# Fitting a helical minibinder to an IPT/TIG domain

A surface of strands and loops poses a mixed chemical problem: a partner must cover nonpolar side chains while compensating polar groups for the water they lose. Here that surface belonged to an IPT/TIG domain-containing protein from a marine sediment metagenome, and a 69-residue minibinder met it with two helices. All structures and binding outcomes were computed, and none was measured in an experiment.

Target sequence: MAYTEITVQSPTIAGVIPTNAAATLSDGNRFINTGREFVMITNNGTVNPVVVTIPTPQTINNLTIQDPTVSVAKDGIIKIIGPFPPSIYNNPVGGTDENEVYVEYDQATDVLISVFRV

Starting binder: SKEEVKALAKLVFASAADAKKPRKSVEKIENAMEQFIEVMKFVMSEEELKIFAEAFQEELEKYKEELAQ

Co-folded model of the target and the binder:
Amino acid sequence: MAYTEITVQSPTIAGVIPTNAAATLSDGNRFINTGREFVMITNNGTVNPVVVTIPTPQTINNLTIQDPTVSVAKDGIIKIIGPFPPSIYNNPVGGTDENEVYVEYDQATDVLISVFRV
Amino acid sequence: SKEEVKALAKLVFASAADAKKPRKSVEKIENAMEQFIEVMKFVMSEEELKIFAEAFQEELEKYKEELAQ
């Protein structure tokens, strides 16, 4: 069980050509987060929306934070999500996949993800 | 810098337009730009947002020309 890493894309003078990656269900995707990243989700499916969940593993004053969800409609709808404050979204330092953010889906058929850094 | 903002606009456009077959409609790409601008207000100045929007629109016009062929 693992989160598949998405390479964060940033603009360069050389002009890197981005590609969308397939969303995965075992157990989702992950990306390195500094607080300046944004996620693009494209649902090219024709049957169902996709519900995207972004886990919030951190606590504030021993209170848990509710994980945000975003519904992305079928038929090529694009949603852009972010930014992700690291104090809320990053996996804990010293733990599994530290300094990364997880992206989870209720289904991933024909769902694409891209991650950008500003 | 202005150049980095223009490069970001091209990158976001390329990803939105390249989101698999069949080709995305102009309306869906425009909606993605609007969403990006709304989210970018948290990290970009008004001037940077204007530069982004202009560069994105330039790419969109090229895309419209390709579709018209």

Each candidate was made by a script from the best design so far, with replacements only in the binder.

## The first helix and the far end of the second

The first candidate carried Leu8Tyr. The original leucine, in the first helix, rested against target Pro11 and Val118. With this replacement, the binder was predicted to bind less readily. Tyrosine kept both partners and added target Phe116, so the contacts alone did not explain the loss.

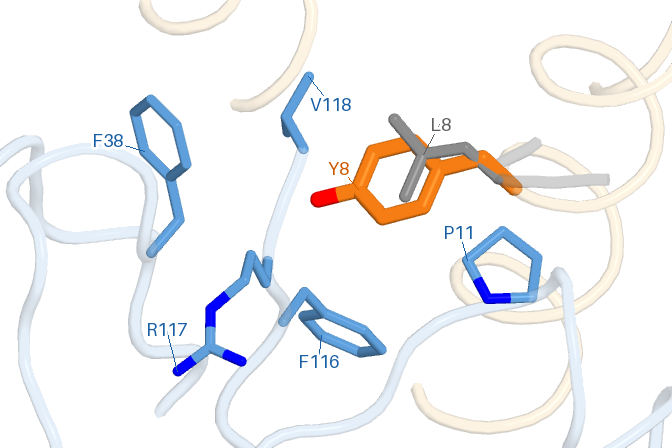
Leu8Tyr near target Pro11, Phe116 and Val118, with the old side chain gray, the new one orange and target residues blue. These views use one predicted model apiece and draw its polar contacts as dashes; the text counts only contacts that most of the models share.

Ala7Asn changed the neighboring alanine, which also touched target Pro11. Had it been adopted, the target was expected to be held about as tightly as before. Asparagine met the same proline and its amide apparently added nothing, so the starting design was retained.

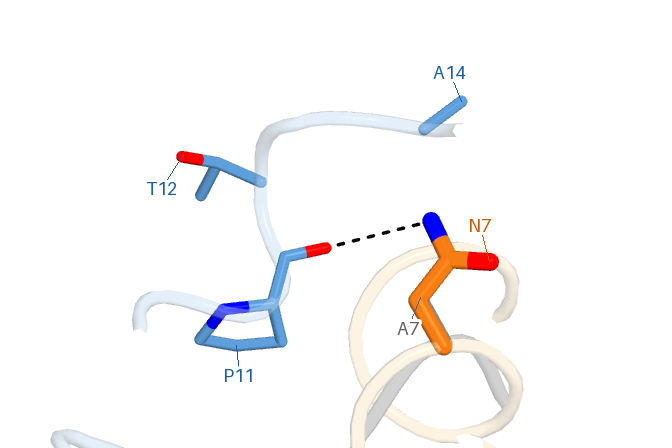
Ala7Asn beside target Pro11, Thr12 and Ala14.

Leu11Pro replaced a first-helix leucine lying against target Gln9, Pro18 and Phe116. For predicted binding, it was severely detrimental. The binder could no longer be placed reliably on the target. Proline lacks a backbone NH and restricts backbone geometry, so it probably disrupted the helix.

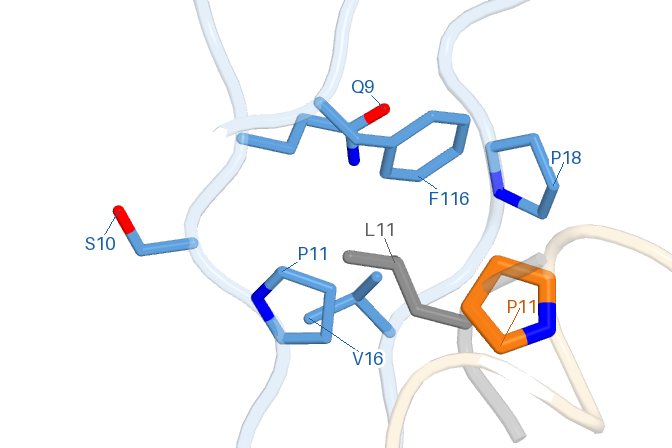
Leu11Pro among target Gln9, Pro18 and Phe116.

Phe42Tyr added a hydroxyl to a ring that sat on target Pro83, late in the binder's second helix. The modelled binder engaged the target about as readily as before, and the replacement was not kept. Tyrosine found no consistent partner, while binder Met44 reached target Val118, perhaps offsetting the loss.

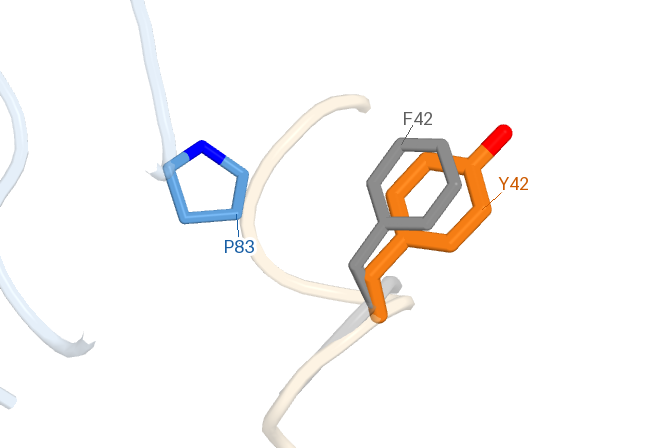
Phe42Tyr next to target Pro83.

Leu11Phe put an aromatic ring in place of the leucine that met target Gln9, Pro18 and Phe116. Adopting it would have meant a weaker predicted hold. The ring kept those partners and added target Pro11, but contacts shifted elsewhere, and binder Gln35 lost its hydrogen bond to the backbone of target Ile78. The extra bulk may have altered how both helices sat.

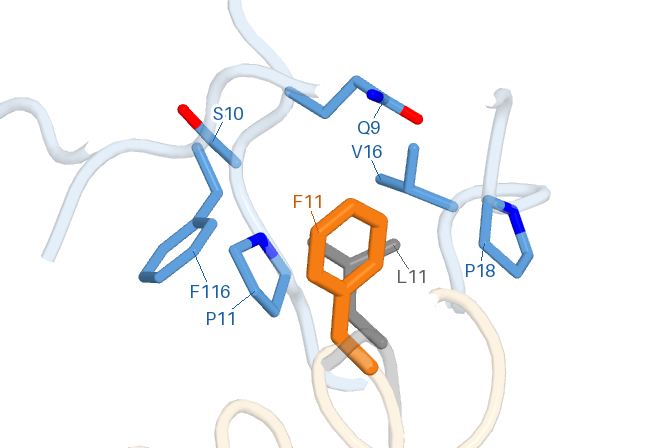
Leu11Phe with target Gln9, Pro11, Pro18 and Phe116.

## The second helix over target Phe38

Val39Arg exchanged a short second-helix side chain, which touched target Phe38, for a long, charged one. So altered, the binder was predicted to bind more readily, and it became the best design so far. Arginine lay along target Phe38, Ile80 and Gly82 and hydrogen-bonded to the Gly82 backbone. Its methylene groups probably covered the nonpolar patch while its tip satisfied a carbonyl beyond valine's reach.

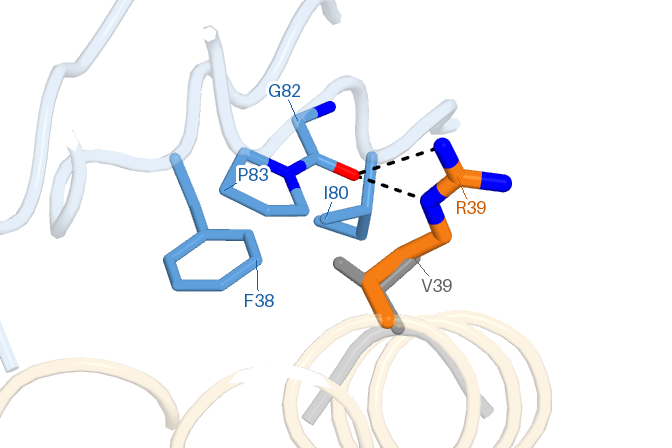
Val39Arg with target Phe38, Ile80 and Gly82.

Arg39Ile then replaced that arginine, with its packing and its bond to target Gly82, by a branched hydrocarbon. In terms of computed binding, this was detrimental, and arginine stayed. Isoleucine still touched target Phe38 and Ile80 but lost Gly82, which suggested that covering the nonpolar patch did not account for all of arginine's advantage.

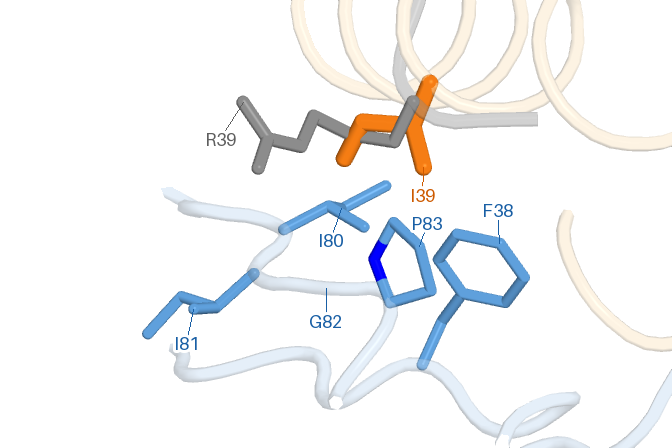
Arg39Ile against target Phe38, Ile80 and Gly82.

## The central strands and their bordering loops

Ala16Ile + Asp18Gln altered the end of the first helix. The alanine had only grazed target Met40 and Ile78, while the aspartate touched target Pro18 and hydrogen-bonded to target Asn20. With the pair adopted, the target was predicted to be held more tightly, and both replacements were carried forward. Isoleucine settled onto target Met40, and glutamine kept a bond to Asn20. Better filling of space, removal of a charge, or both could have helped.

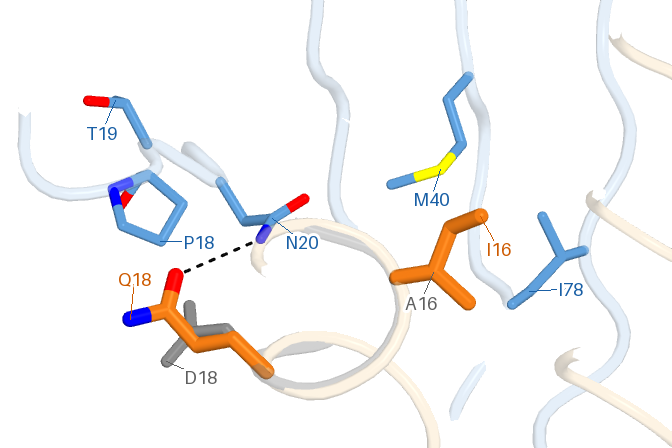
Ala16Ile + Asp18Gln with target Pro18, Asn20, Met40 and Ile78.

Lys28Phe replaced a second-helix lysine that hydrogen-bonded to the backbone of target Asp75 and leaned on target Gly76. As far as predicted binding went, it was detrimental. The ring touched target Gly76 and Ile77 but could not donate the hydrogen bond, and the new packing apparently did not repay that loss.

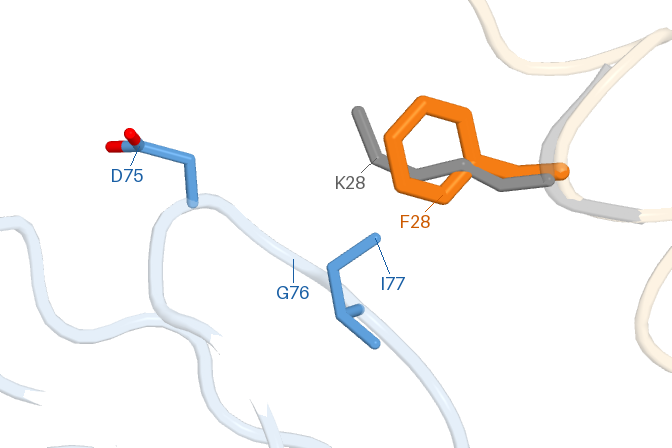
Lys28Phe beside target Asp75, Gly76 and Ile77.

Lys21Gln + Phe36Tyr changed two separate sites. The lysine, in the loop between the helices, touched target Asn44 and made a backbone hydrogen bond to it; the second-helix phenylalanine contacted target Phe38, Ile80 and Phe116. This candidate was predicted to bind far less readily. Glutamine bonded to the backbone of target Gly76 instead, and tyrosine kept only Ile80. A hydroxyl may have been costly in such nonpolar surroundings, although the two effects could not be separated.

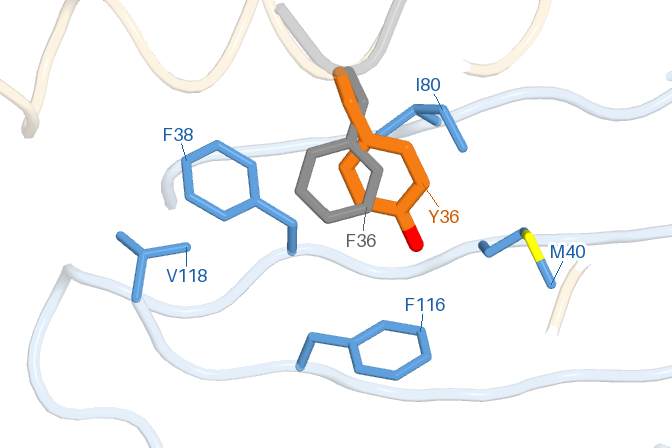
Phe36Tyr among target Phe38, Ile80 and Phe116.

## The target loop from Pro11 to Asn20

Glu4Met replaced a glutamate near the start of the first helix that only brushed target Pro11. Its adoption gave a tighter predicted hold, making this candidate the best design so far. Methionine stretched across target Pro11, Thr12 and Ile13, although binder Ala7 lost touch with Pro11. A flexible nonpolar chain probably suited this stretch better than a carboxylate, which is costly to strip of water.

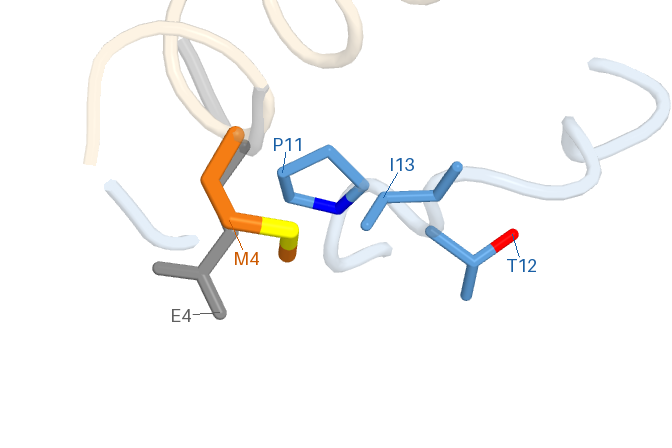
Glu4Met alongside target Pro11, Thr12 and Ile13.

Gln18Phe replaced a glutamine that by now rested on target Pro18 and hydrogen-bonded to target Asn20 and to the backbone of both residues. For modelled binding, the change was strongly detrimental. Phenylalanine made no lasting contact, and binder Ala19 came away from target Thr42. The likely cause was that a ring could not reproduce the amide's hydrogen bonds.

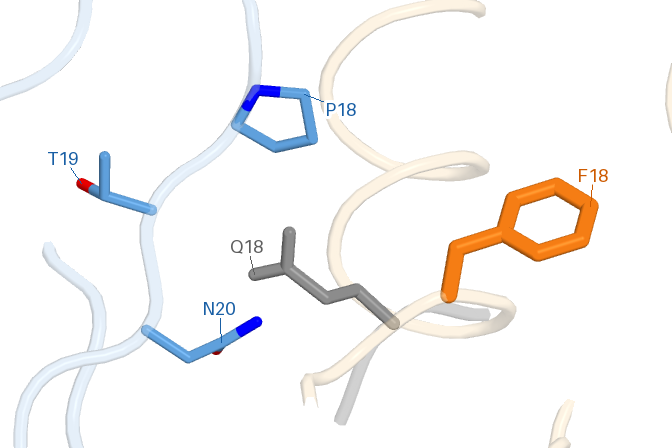
Gln18Phe near target Pro18, Thr19 and Asn20.

Leu8Val shortened the side chain spanning target Pro11 and Val118. The resulting binder was expected to bind less readily. Valine reached only Pro11, and other contacts lapsed, including that of binder Met4 with target Ile13. Since the larger tyrosine had also fared worse, leucine's particular length and shape seemed to matter.

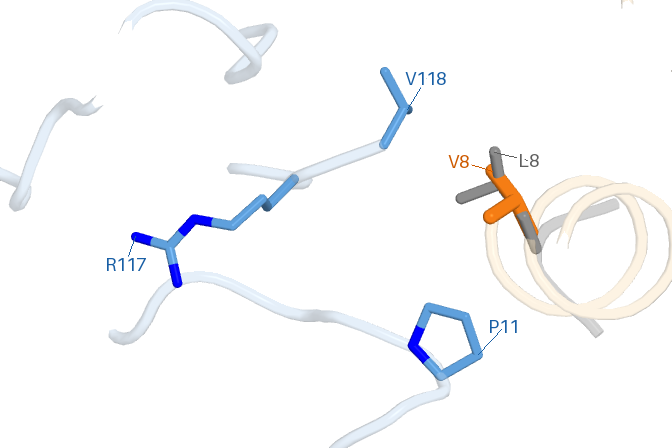
Leu8Val with target Pro11, Arg117 and Val118.

Gln18Glu turned the amide bonded to target Pro18 and Asn20 into a carboxylate of nearly the same shape. Had it been adopted, the predicted hold would have been weaker. Glutamate merely skimmed both residues. Its charged side chain cannot donate a hydrogen bond to a carbonyl, which pointed to glutamine's donor group or its neutrality as the useful feature.

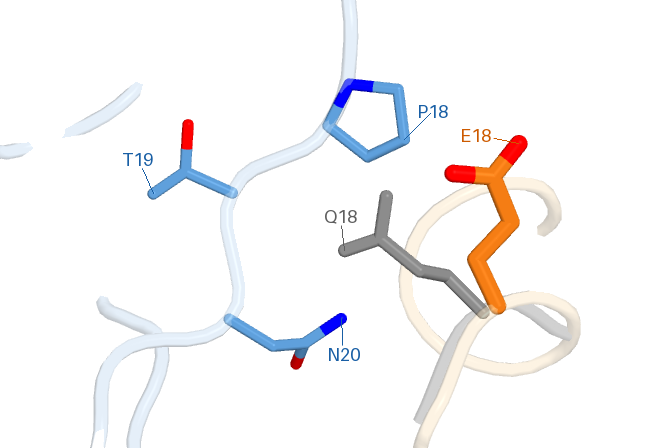
Gln18Glu beside target Pro18, Thr19 and Asn20.

## The aromatic patch and the edges around it

Val43Met lengthened a residue at the end of the second helix, where valine touched target Phe38, Pro83 and Val118 and made a backbone hydrogen bond to target Arg36. Where predicted binding was concerned, this was detrimental. Methionine lay against Arg36, Phe38 and Pro83 but lost Val118 and the hydrogen bond, while binder Arg39 left target Ile80. The compact valine probably allowed a closer fit.

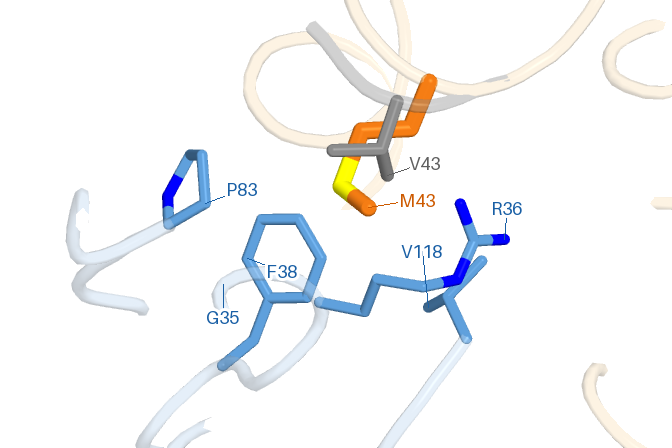
Val43Met among target Arg36, Phe38, Pro83 and Val118.

Gln18Tyr offered a hydroxyl-bearing ring in place of the amide that engaged target Pro18 and Asn20. Carrying it, the binder was computed to bind less readily. Tyrosine had no stable partner, and binder Ala19 again lost target Thr42. A hydrogen-bond donor seemed of little use when held at the end of a rigid ring.

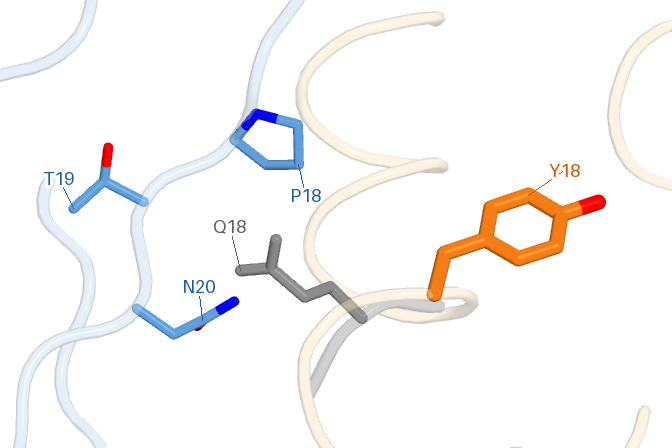
Gln18Tyr with target Pro18, Thr19 and Asn20.

Phe36Arg introduced a charge where the ring had met target Phe38, Ile80 and Phe116. Taking it up would have left a far weaker hold, according to the prediction. No dependable arrangement of the complex emerged, so there were no new contacts to interpret. Unlike position 39, this site presumably offered arginine's tip no polar partner.

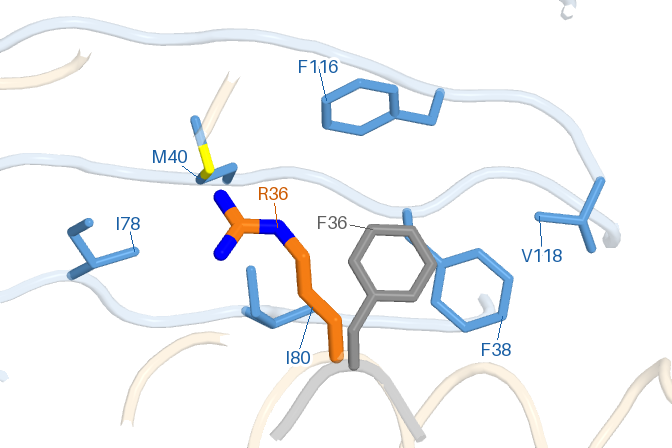
Phe36Arg overlaid on the earlier design's pose, with target Phe38, Ile80 and Phe116.

Gln18Trp + Lys28Gln replaced both the glutamine bonded to target Pro18 and Asn20 and the lysine bonded to the backbone of target Asp75. As for predicted binding, the pair was detrimental. Tryptophan held no regular contact and binder Ala19 lost target Thr42, whereas the new Gln28 bonded to the backbones of target Asp75 and Gly76. The earlier rings at position 18 made tryptophan the likelier cause, but Lys28Gln was never tried alone.

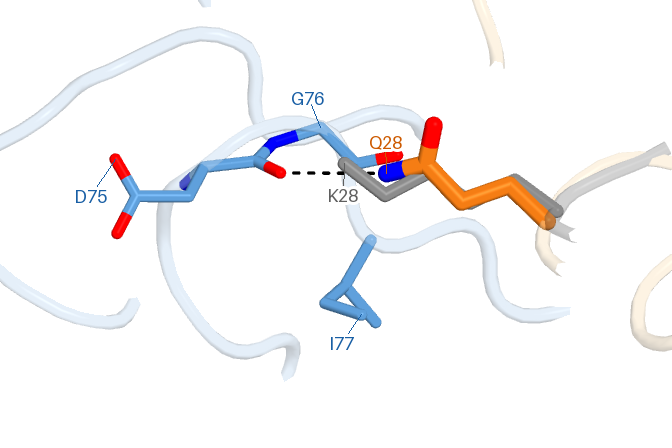
Lys28Gln beside target Asp75, Gly76 and Ile77.

Phe36Ala cut the ring lying among target Phe38, Ile80 and Phe116 back to a methyl group. The binder was then predicted to bind far less readily. Alanine scarcely reached Ile80 and missed both target rings. Because no polar group had been introduced, the result suggested that this site needed nonpolar bulk to fill it.

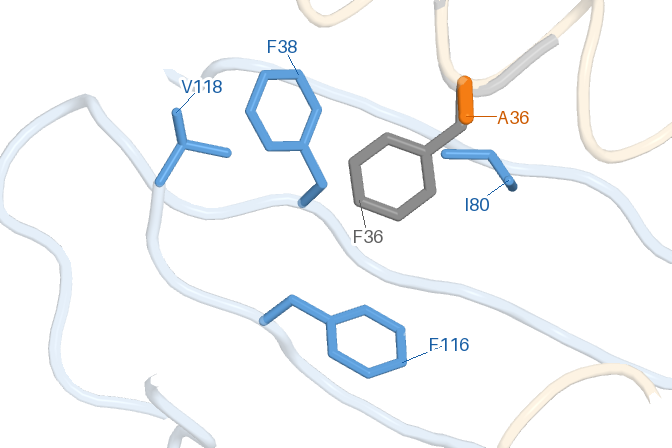
Phe36Ala with target Phe38, Ile80 and Phe116.

## The interface as a whole

The best design overall carried Glu4Met + Ala16Ile + Asp18Gln + Val39Arg and was predicted to bind far better than the starting design.

Final binder: SKEMVKALAKLVFASIAQAKKPRKSVEKIENAMEQFIERMKFVMSEEELKIFAEAFQEELEKYKEELAQ

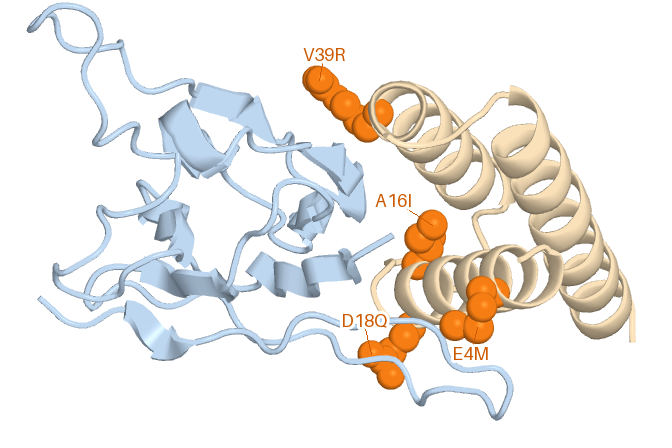
The whole final complex, with the target pale blue, the binder pale orange and the side chains that differ from the start as orange spheres.

The predictions favored a closely fitted nonpolar center: binder Phe36 among target Phe38, Ile80 and Phe116, leucines at binder positions 8 and 11, and a compact valine at 43. Methionine at 4 extended that packing along target Pro11 to Ile13. Isoleucine at 16 reached target Met40, although it was favored only as part of a pair.

Around this center, they favored hydrogen-bond donors able to reach the target backbone: arginine at 39 for target Gly82, glutamine at 18 for target Pro18 and Asn20, and probably a donor such as lysine at 28 for target Asp75. Binder positions 7 and 42 each tolerated the one replacement tried.

The predictions argued against proline at 11, a charged or tiny residue at 36, rings or a carboxylate at 18, and the changes of size tried at 8, 11 and 43. Aromatic rings at 8, 11 and 28 found new neighbors yet lowered predicted binding, so matching shape and satisfying polar groups appeared to matter more than simply touching more of the target.